# Side chains at a minibinder's interface with a DUF4262 protein

The target, a DUF4262 domain-containing protein from Micrococcaceae: MYGNAVQFIENPDPTKTFGYTVGLTAHGHPEFLVRGLDMVTTCELLNPLAQRVIATGEIFGHQHTAHYLGQQLLYFMRIPDADAHLLEAVVRYGTAMTALEIHIIDSWPPPPELLAEAARRDGTGCGSDTSWWGRPSAN

The starting minibinder, 69 residues long: MTKEERRELIIQIIDIYYEYRFEIERQGRTPSVEESVDYVFERVPSKNSPEYVRKFLRERIAYLDKLRQ

Modelled complex:
Amino acid sequence: MYGNAVQFIENPDPTKTFGYTVGLTAHGHPEFLVRGLDMVTTCELLNPLAQRVIATGEIFGHQHTAHYLGQQLLYFMRIPDADAHLLEAVVRYGTAMTALEIHIIDSWPPPPELLAEAARRDGTGCGSDTSWWGRPSAN
Amino acid sequence: MTKEERRELIIQIIDIYYEYRFEIERQGRTPSVEESVDYVFERVPSKNSPEYVRKFLRERIAYLDKLRQ
């Protein structure tokens, strides 16, 4: 069974920070990429989406929308320069690799306090993992 | 602006901006934020005032430009 890993590429400018999957190409699906989020939020987005592809066979494509956690609308967009960014995926899959960039429509662009808050996190925020994703108290 | 109208506008901004951005980059240049705003503004239909639309676009396109720079 082919797995998935998330690569997280930090930058001193948090808007240039990004994360991407390595593993979906083995399932005949583009990798996912998301920009401008902290590591915890990136993983909370990418890992479940990757499992929807791997475990359930769900297919995401260019200009598709999808709901995440029932509350967020995602927009997927093929990027023409994936091999310039998803370097570990290029190493593994070469020219077979393509990628979809994800935009979170309901939190787009993310508010600056989310980026600043994320930069201050030490990676232990998993216990409040839904606070960013449309944080109604009922979640 | 309703939630659905906002979602539709954001998707249109993303599509039109990246179409423009990638085409200009193919020509060997990077568009300025204002060039991108002007391009998208001319192509996005809206019932809202031109000033509101342009402000909305500028904020979002400046963010997209930062992500790509």

In the starting model, binder helix 1 lay across the target's strand residues Leu73, Tyr75, Met77 and His103, and also met Ile105 and Asp106. Helices 1 and 3 both reached target Trp108, while the binder's tail ran past target Thr15 and Arg35. All structures and binding effects described here were computed, not measured.

Each mutant was made from the best design so far, called the parent, and compared with it.

## The helices facing target Tyr75 and Trp108

The first mutant combined binder Asp15 to Pro, Asn48 to Tyr and Arg60 to Tyr. Predicted affinity increased greatly, and it became the parent. In helix 1, Pro15 stayed against target Tyr75 without the aspartate's hydrogen bond. In helix 3, Tyr60 replaced arginine against target Trp108, while loop position 48 had no steady target contact before or after. An aromatic partner plausibly suited the tryptophan, but the binder also shifted, and no mutation could be credited alone.

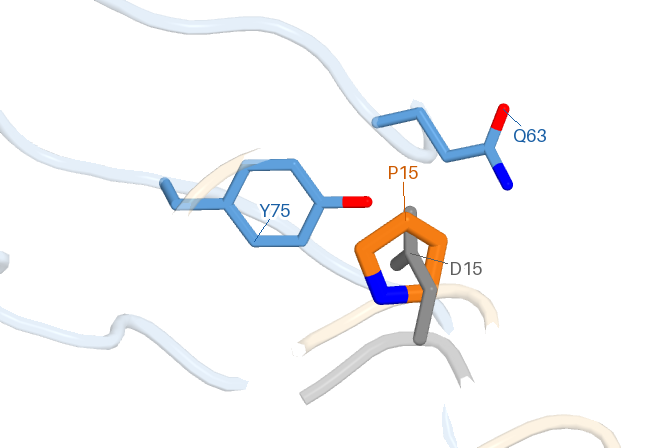
Binder Asp15 to Pro near target Gln63 and Tyr75, with the old side chain gray, the new one orange and target residues blue. Here and below, any dashes link polar atoms that lie close in one sampled model; a bond that most other predictions lack is treated as absent in the text.

Ile14 to Leu, Pro15 to Asp and Tyr60 to Met together left predicted affinity about the same, so the parent stayed. Leu14 kept target Tyr75 and exchanged His103 for Trp108. Asp15 restored the hydrogen bond to Tyr75, and Met60 still lay against Trp108. Recovering a hydrogen bond thus brought no net gain in this combination.

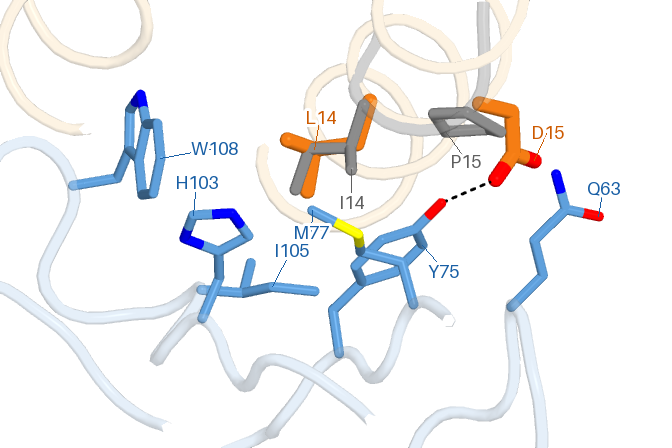
Binder Ile14 to Leu and Pro15 to Asp, with target Gln63, Tyr75, His103 and Trp108.

## The two ends of helix 1

Phe22 to Met was strongly disfavored by the calculation. The phenylalanine had covered target Met77, Ile79 and Pro80, whereas methionine reached only Pro80. Both are hydrophobic, so the ring's shape probably mattered.

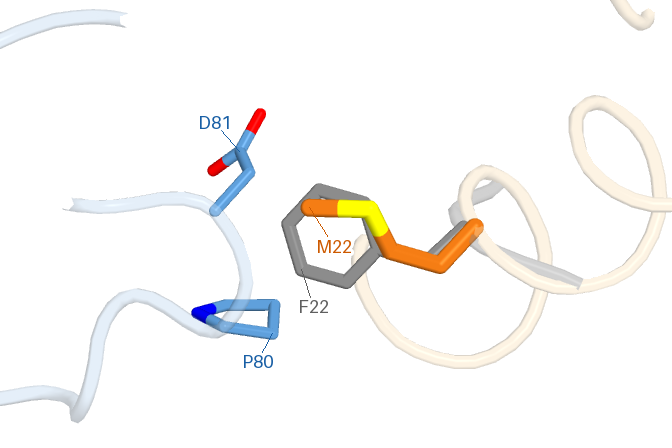
Binder Phe22 to Met near target Pro80 and Asp81, with the old binder laid onto the new pose.

A mutant carrying Arg7 to Lys, Phe22 to Trp and Leu67 to Ala was a much poorer predicted binder. Lys7 kept the salt bridge to target Asp106 but lost arginine's hydrogen bond to the Gln71 backbone. Trp22 met target Arg78 and Pro80, leaving Met77 and Ile79. In the tail, Ala67 only grazed target Arg35, where leucine had rested. Any of these losses could have contributed.

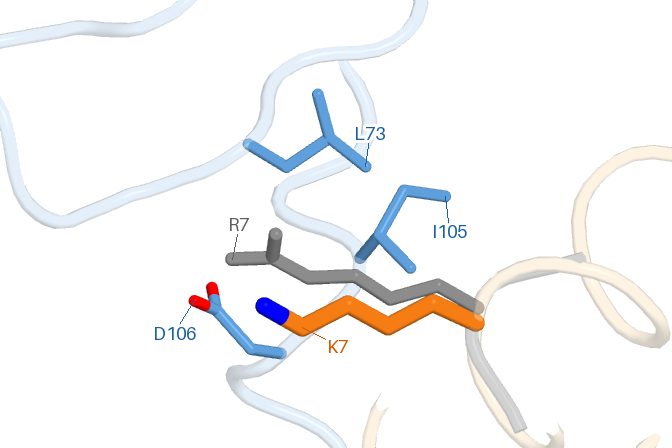
Binder Arg7 to Lys near target Leu73, Ile105 and Asp106, with the old binder laid onto the new pose.

With Lys3 to Arg, Phe22 to Tyr and Phe56 to Met, predicted affinity decreased sharply. Arg3 turned glancing contacts into a hydrogen bond to the target's Gln71 backbone and a salt bridge with Asp106. However, Tyr22 retained only target Pro80, and Met56 in helix 3 lost hold of Trp108. The new polar contacts apparently could not offset the lost packing.

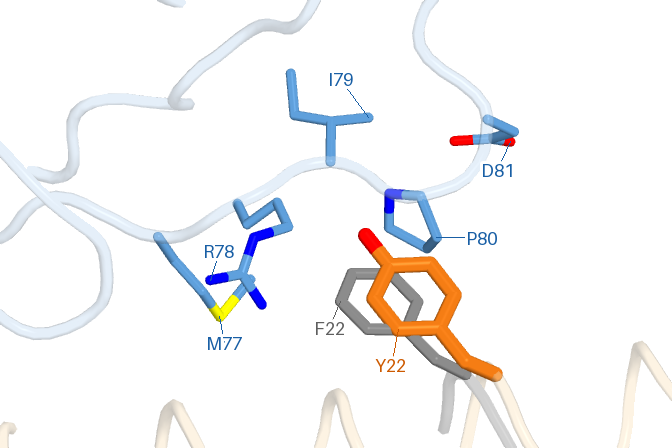
Binder Phe22 to Tyr beside the target stretch from Met77 to Asp81.

## The tail beside target Arg35

The calculation favored Leu67 to Phe, and this mutant became the parent. Leucine had rested on target Arg35 alone, while the ring also reached Thr15 and Gly36. Its broader surface probably filled this patch better, although the binder also moved and gained contacts elsewhere, including a hydrogen bond from its Tyr52 to the target's Leu114 backbone.

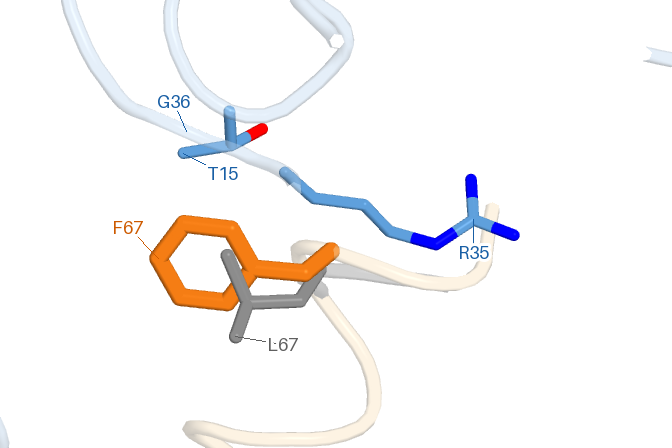
Binder Leu67 to Phe near target Thr15, Arg35 and Gly36, with the old binder laid onto the new pose.

Next door, Arg68 to Gly decreased predicted affinity. Arginine had formed a salt bridge with target Asp81 despite lying near the like charge of Arg35. Glycine removed both interactions and merely brushed target Lys16. The lost bridge, or a floppier tail, may have outweighed the relief from repulsion.

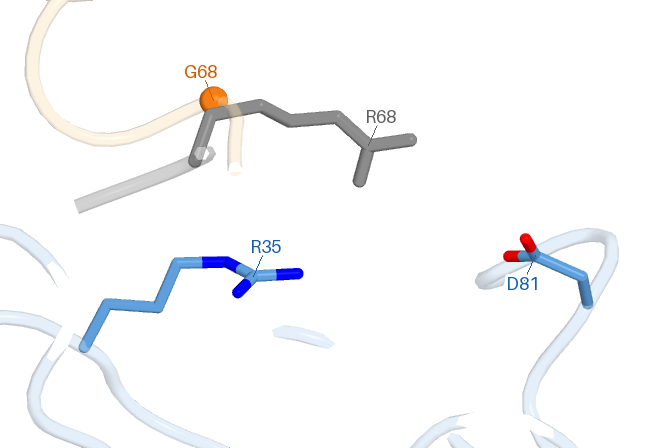
Binder Arg68 to Gly, with target Arg35 and Asp81.

## Around target Asp106 and Trp108

On its own, Arg7 to Lys gave a poorer predicted binder. Lysine preserved the contact with target Ile105 and the Asp106 salt bridge, but lost Leu73 and the hydrogen bond to the Gln71 backbone. Charge alone seemed insufficient here: arginine's longer side chain and branched tip can serve several partners at once.

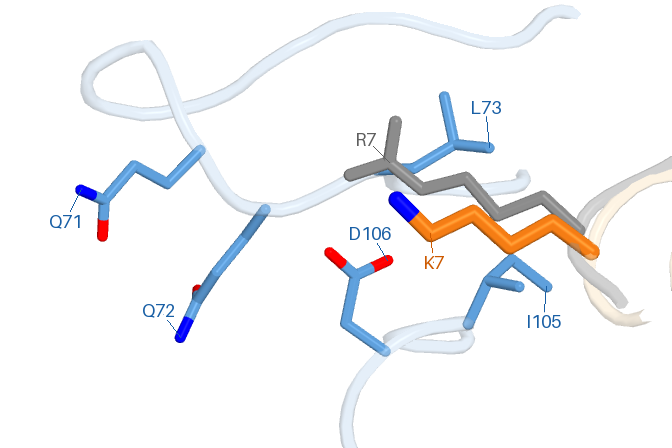
Binder Arg7 to Lys among target Gln71, Leu73, Ile105 and Asp106.

Pairing Pro15 to Lys with Tyr63 to Leu was disfavored by the calculation. Position 15 moved from target Tyr75 to Gln63. In helix 3, Tyr63 had hydrogen-bonded to target Ser107 and leaned on Trp108 and Pro109, whereas leucine only skimmed Thr15. Both mutations gave up contact with a target ring, and their costs could not be separated.

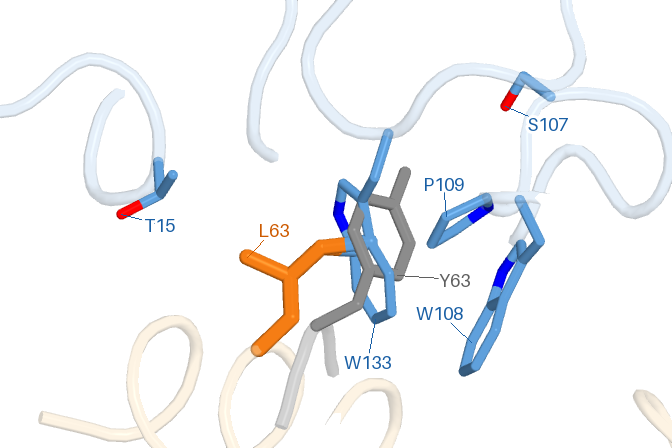
Binder Tyr63 to Leu, with target Thr15, Ser107, Trp108 and Pro109.

Tyr60 to Val produced a large decrease in predicted affinity. Valine still touched target Trp108, but the binder shifted, and its Arg6 and Tyr52 lost contacts. Since methionine had been tolerated here alongside other mutations, the likely problem was valine's short, branched shape more than the absence of a ring.

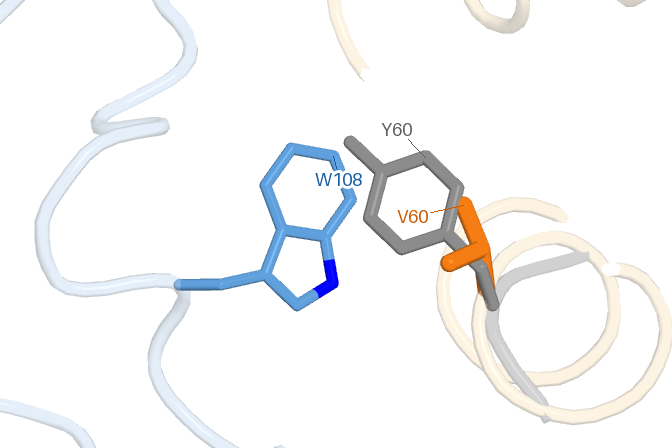
Binder Tyr60 to Val beside target Trp108, with the old binder laid onto the new pose.

One helical turn away, Phe56 to Val made a much poorer predicted binder. Phenylalanine had spanned target Trp108 and Leu114, while valine scarcely reached Trp108. Methionine had also failed to hold that contact, suggesting that this position needed the ring's breadth.

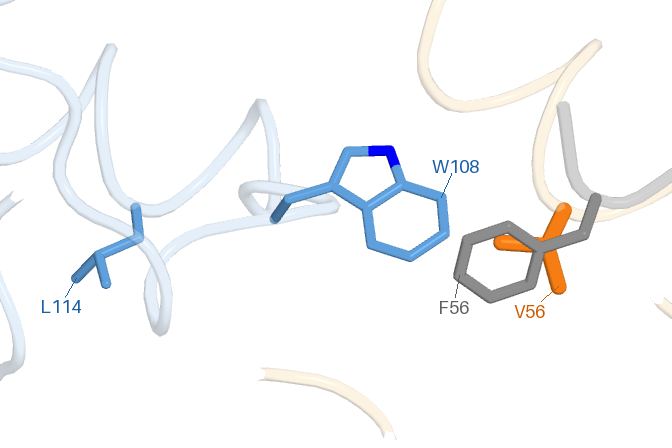
Binder Phe56 to Val, with target Trp108 and Leu114.

## The binder's C-terminus

Asp65 to Ser with Gln69 to Phe increased predicted affinity, and both mutations were carried into the new parent. Position 65 in helix 3 had no steady target contact in either form. Gln69 had hardly touched target Lys16, but Phe69 settled against Phe18, Leu33, Arg35 and His85 as the binder shifted. Covering this partly hydrophobic patch was a plausible source of the gain, though neither mutation was tested alone.

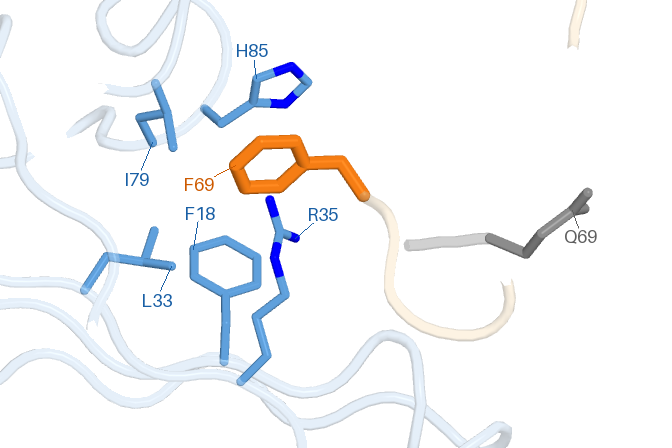
Binder Gln69 to Phe near target Phe18, Leu33, Arg35 and His85, with the old binder laid onto the new pose.

## Helix 1 along the target's strands

The mutant with Arg7 to Tyr and Ile11 to Ser was strongly disfavored by the calculation. It could not be placed reliably on the target, so its contacts were unknown. Chemically, tyrosine could not replace the salt bridge to target Asp106, and serine offered little of the nonpolar surface that Ile11 had presented to Tyr75.

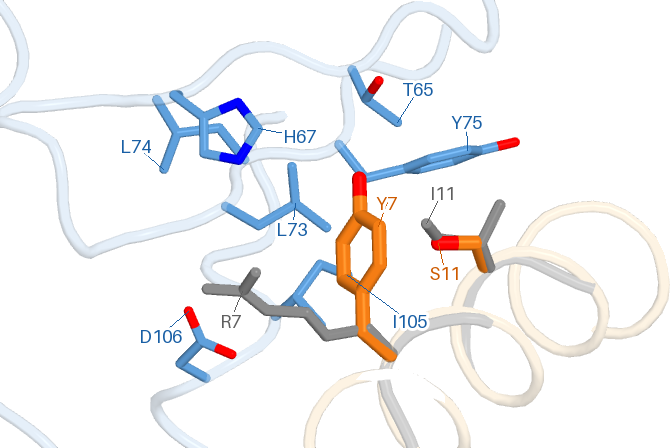
Binder Arg7 to Tyr and Ile11 to Ser near target Leu73, Tyr75, Ile105 and Asp106, with the mutant laid onto the parent's pose.

After Arg6 to Lys and Tyr18 to Phe, predicted affinity was essentially unchanged, and the parent was kept. Either residue at position 6 only brushed target Trp108 and Pro109. Phe18 met target Met77 and His103 just as tyrosine had, suggesting that the hydroxyl added little.

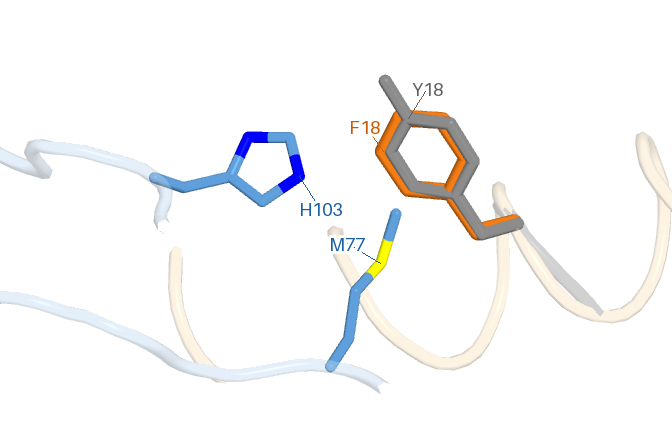
Binder Tyr18 to Phe, with target Met77 and His103.

Ile14 to Leu with Ser46 to Asn was neither favored nor disfavored by the calculation, and was not carried forward. Leu14 kept target Tyr75 but lost His103, while loop position 46 made no steady contact either way. Small rearrangements, such as binder Ile11 moving from target Tyr75 to Ile105, may have balanced out.

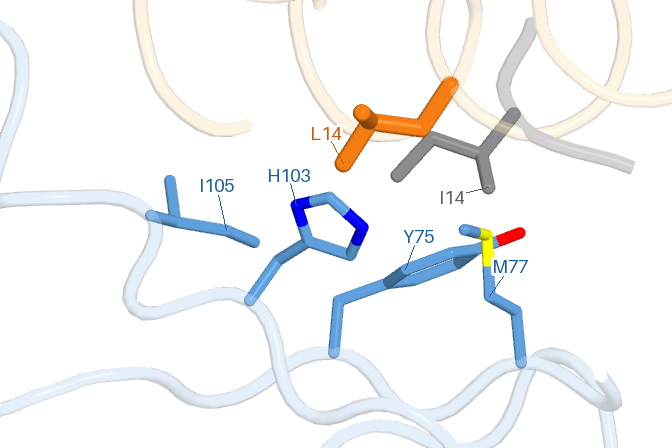
Binder Ile14 to Leu among target Tyr75, Met77, His103 and Ile105.

Combining Ile10 to Trp with Tyr18 to Phe decreased predicted affinity greatly. Trp10 kept target Ile105 and added Trp108, while Phe18 retained Met77 and His103. The binder shifted, however, parting its Ile11 from target Tyr75 and its Phe56 and Glu59 from Trp108. Because Phe18 had been tolerated in another pairing, crowding by Trp10 was the likelier cause.

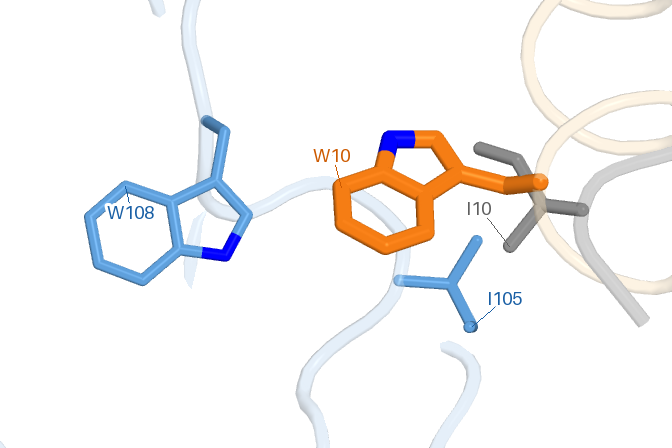
Binder Ile10 to Trp, with target Ile105 and Trp108.

## The whole interface

The best design was the parent carrying Asp15 to Pro, Asn48 to Tyr, Arg60 to Tyr, Asp65 to Ser, Leu67 to Phe and Gln69 to Phe. It was a far better predicted binder than the start, with a confidently modelled interface.

Its sequence: MTKEERRELIIQIIPIYYEYRFEIERQGRTPSVEESVDYVFERVPSKYSPEYVRKFLREYIAYLSKFRF

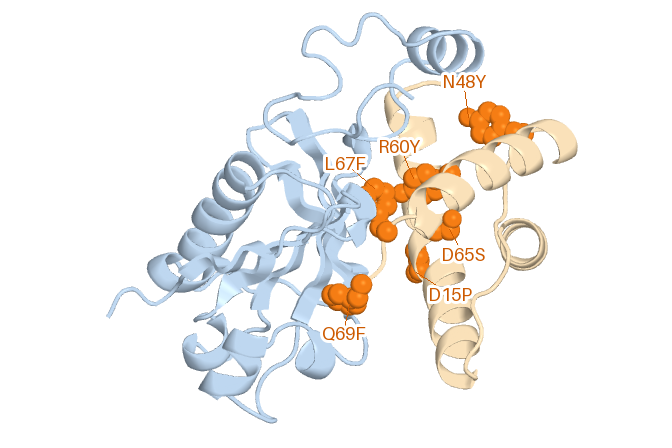
The final complex, with the target pale blue, the binder pale orange and side chains that differ from the start as orange spheres.

Along helix 1, the predictions favored arginine at position 7, linking target Gln71, Leu73, Ile105 and Asp106, and phenylalanine at 22, over Met77 and Pro80. Between them, aliphatic side chains at 10, 11 and 14, proline at 15 and a ring at 18 covered target Ile105, Tyr75, His103 and Met77. Leu14 and Phe18 appeared acceptable alternatives.

On helix 3, the predictions favored large, uncharged side chains around target Trp108: Phe56, Tyr60 and, less certainly, Tyr63. In the tail they favored phenylalanine at 67, against target Thr15, Arg35 and Gly36, and probably at 69, against Phe18, Leu33, Arg35 and His85.

The substitutions to avoid, by these calculations, were lysine at 7, methionine at 22, valine at 56 or 60, and glycine at 68. Larger rings at 22 and tryptophan at 10 were also suspect, though tested only in combination. Matching charge or hydrophobicity was often not enough, and side chains seemed to need the right reach and shape as well.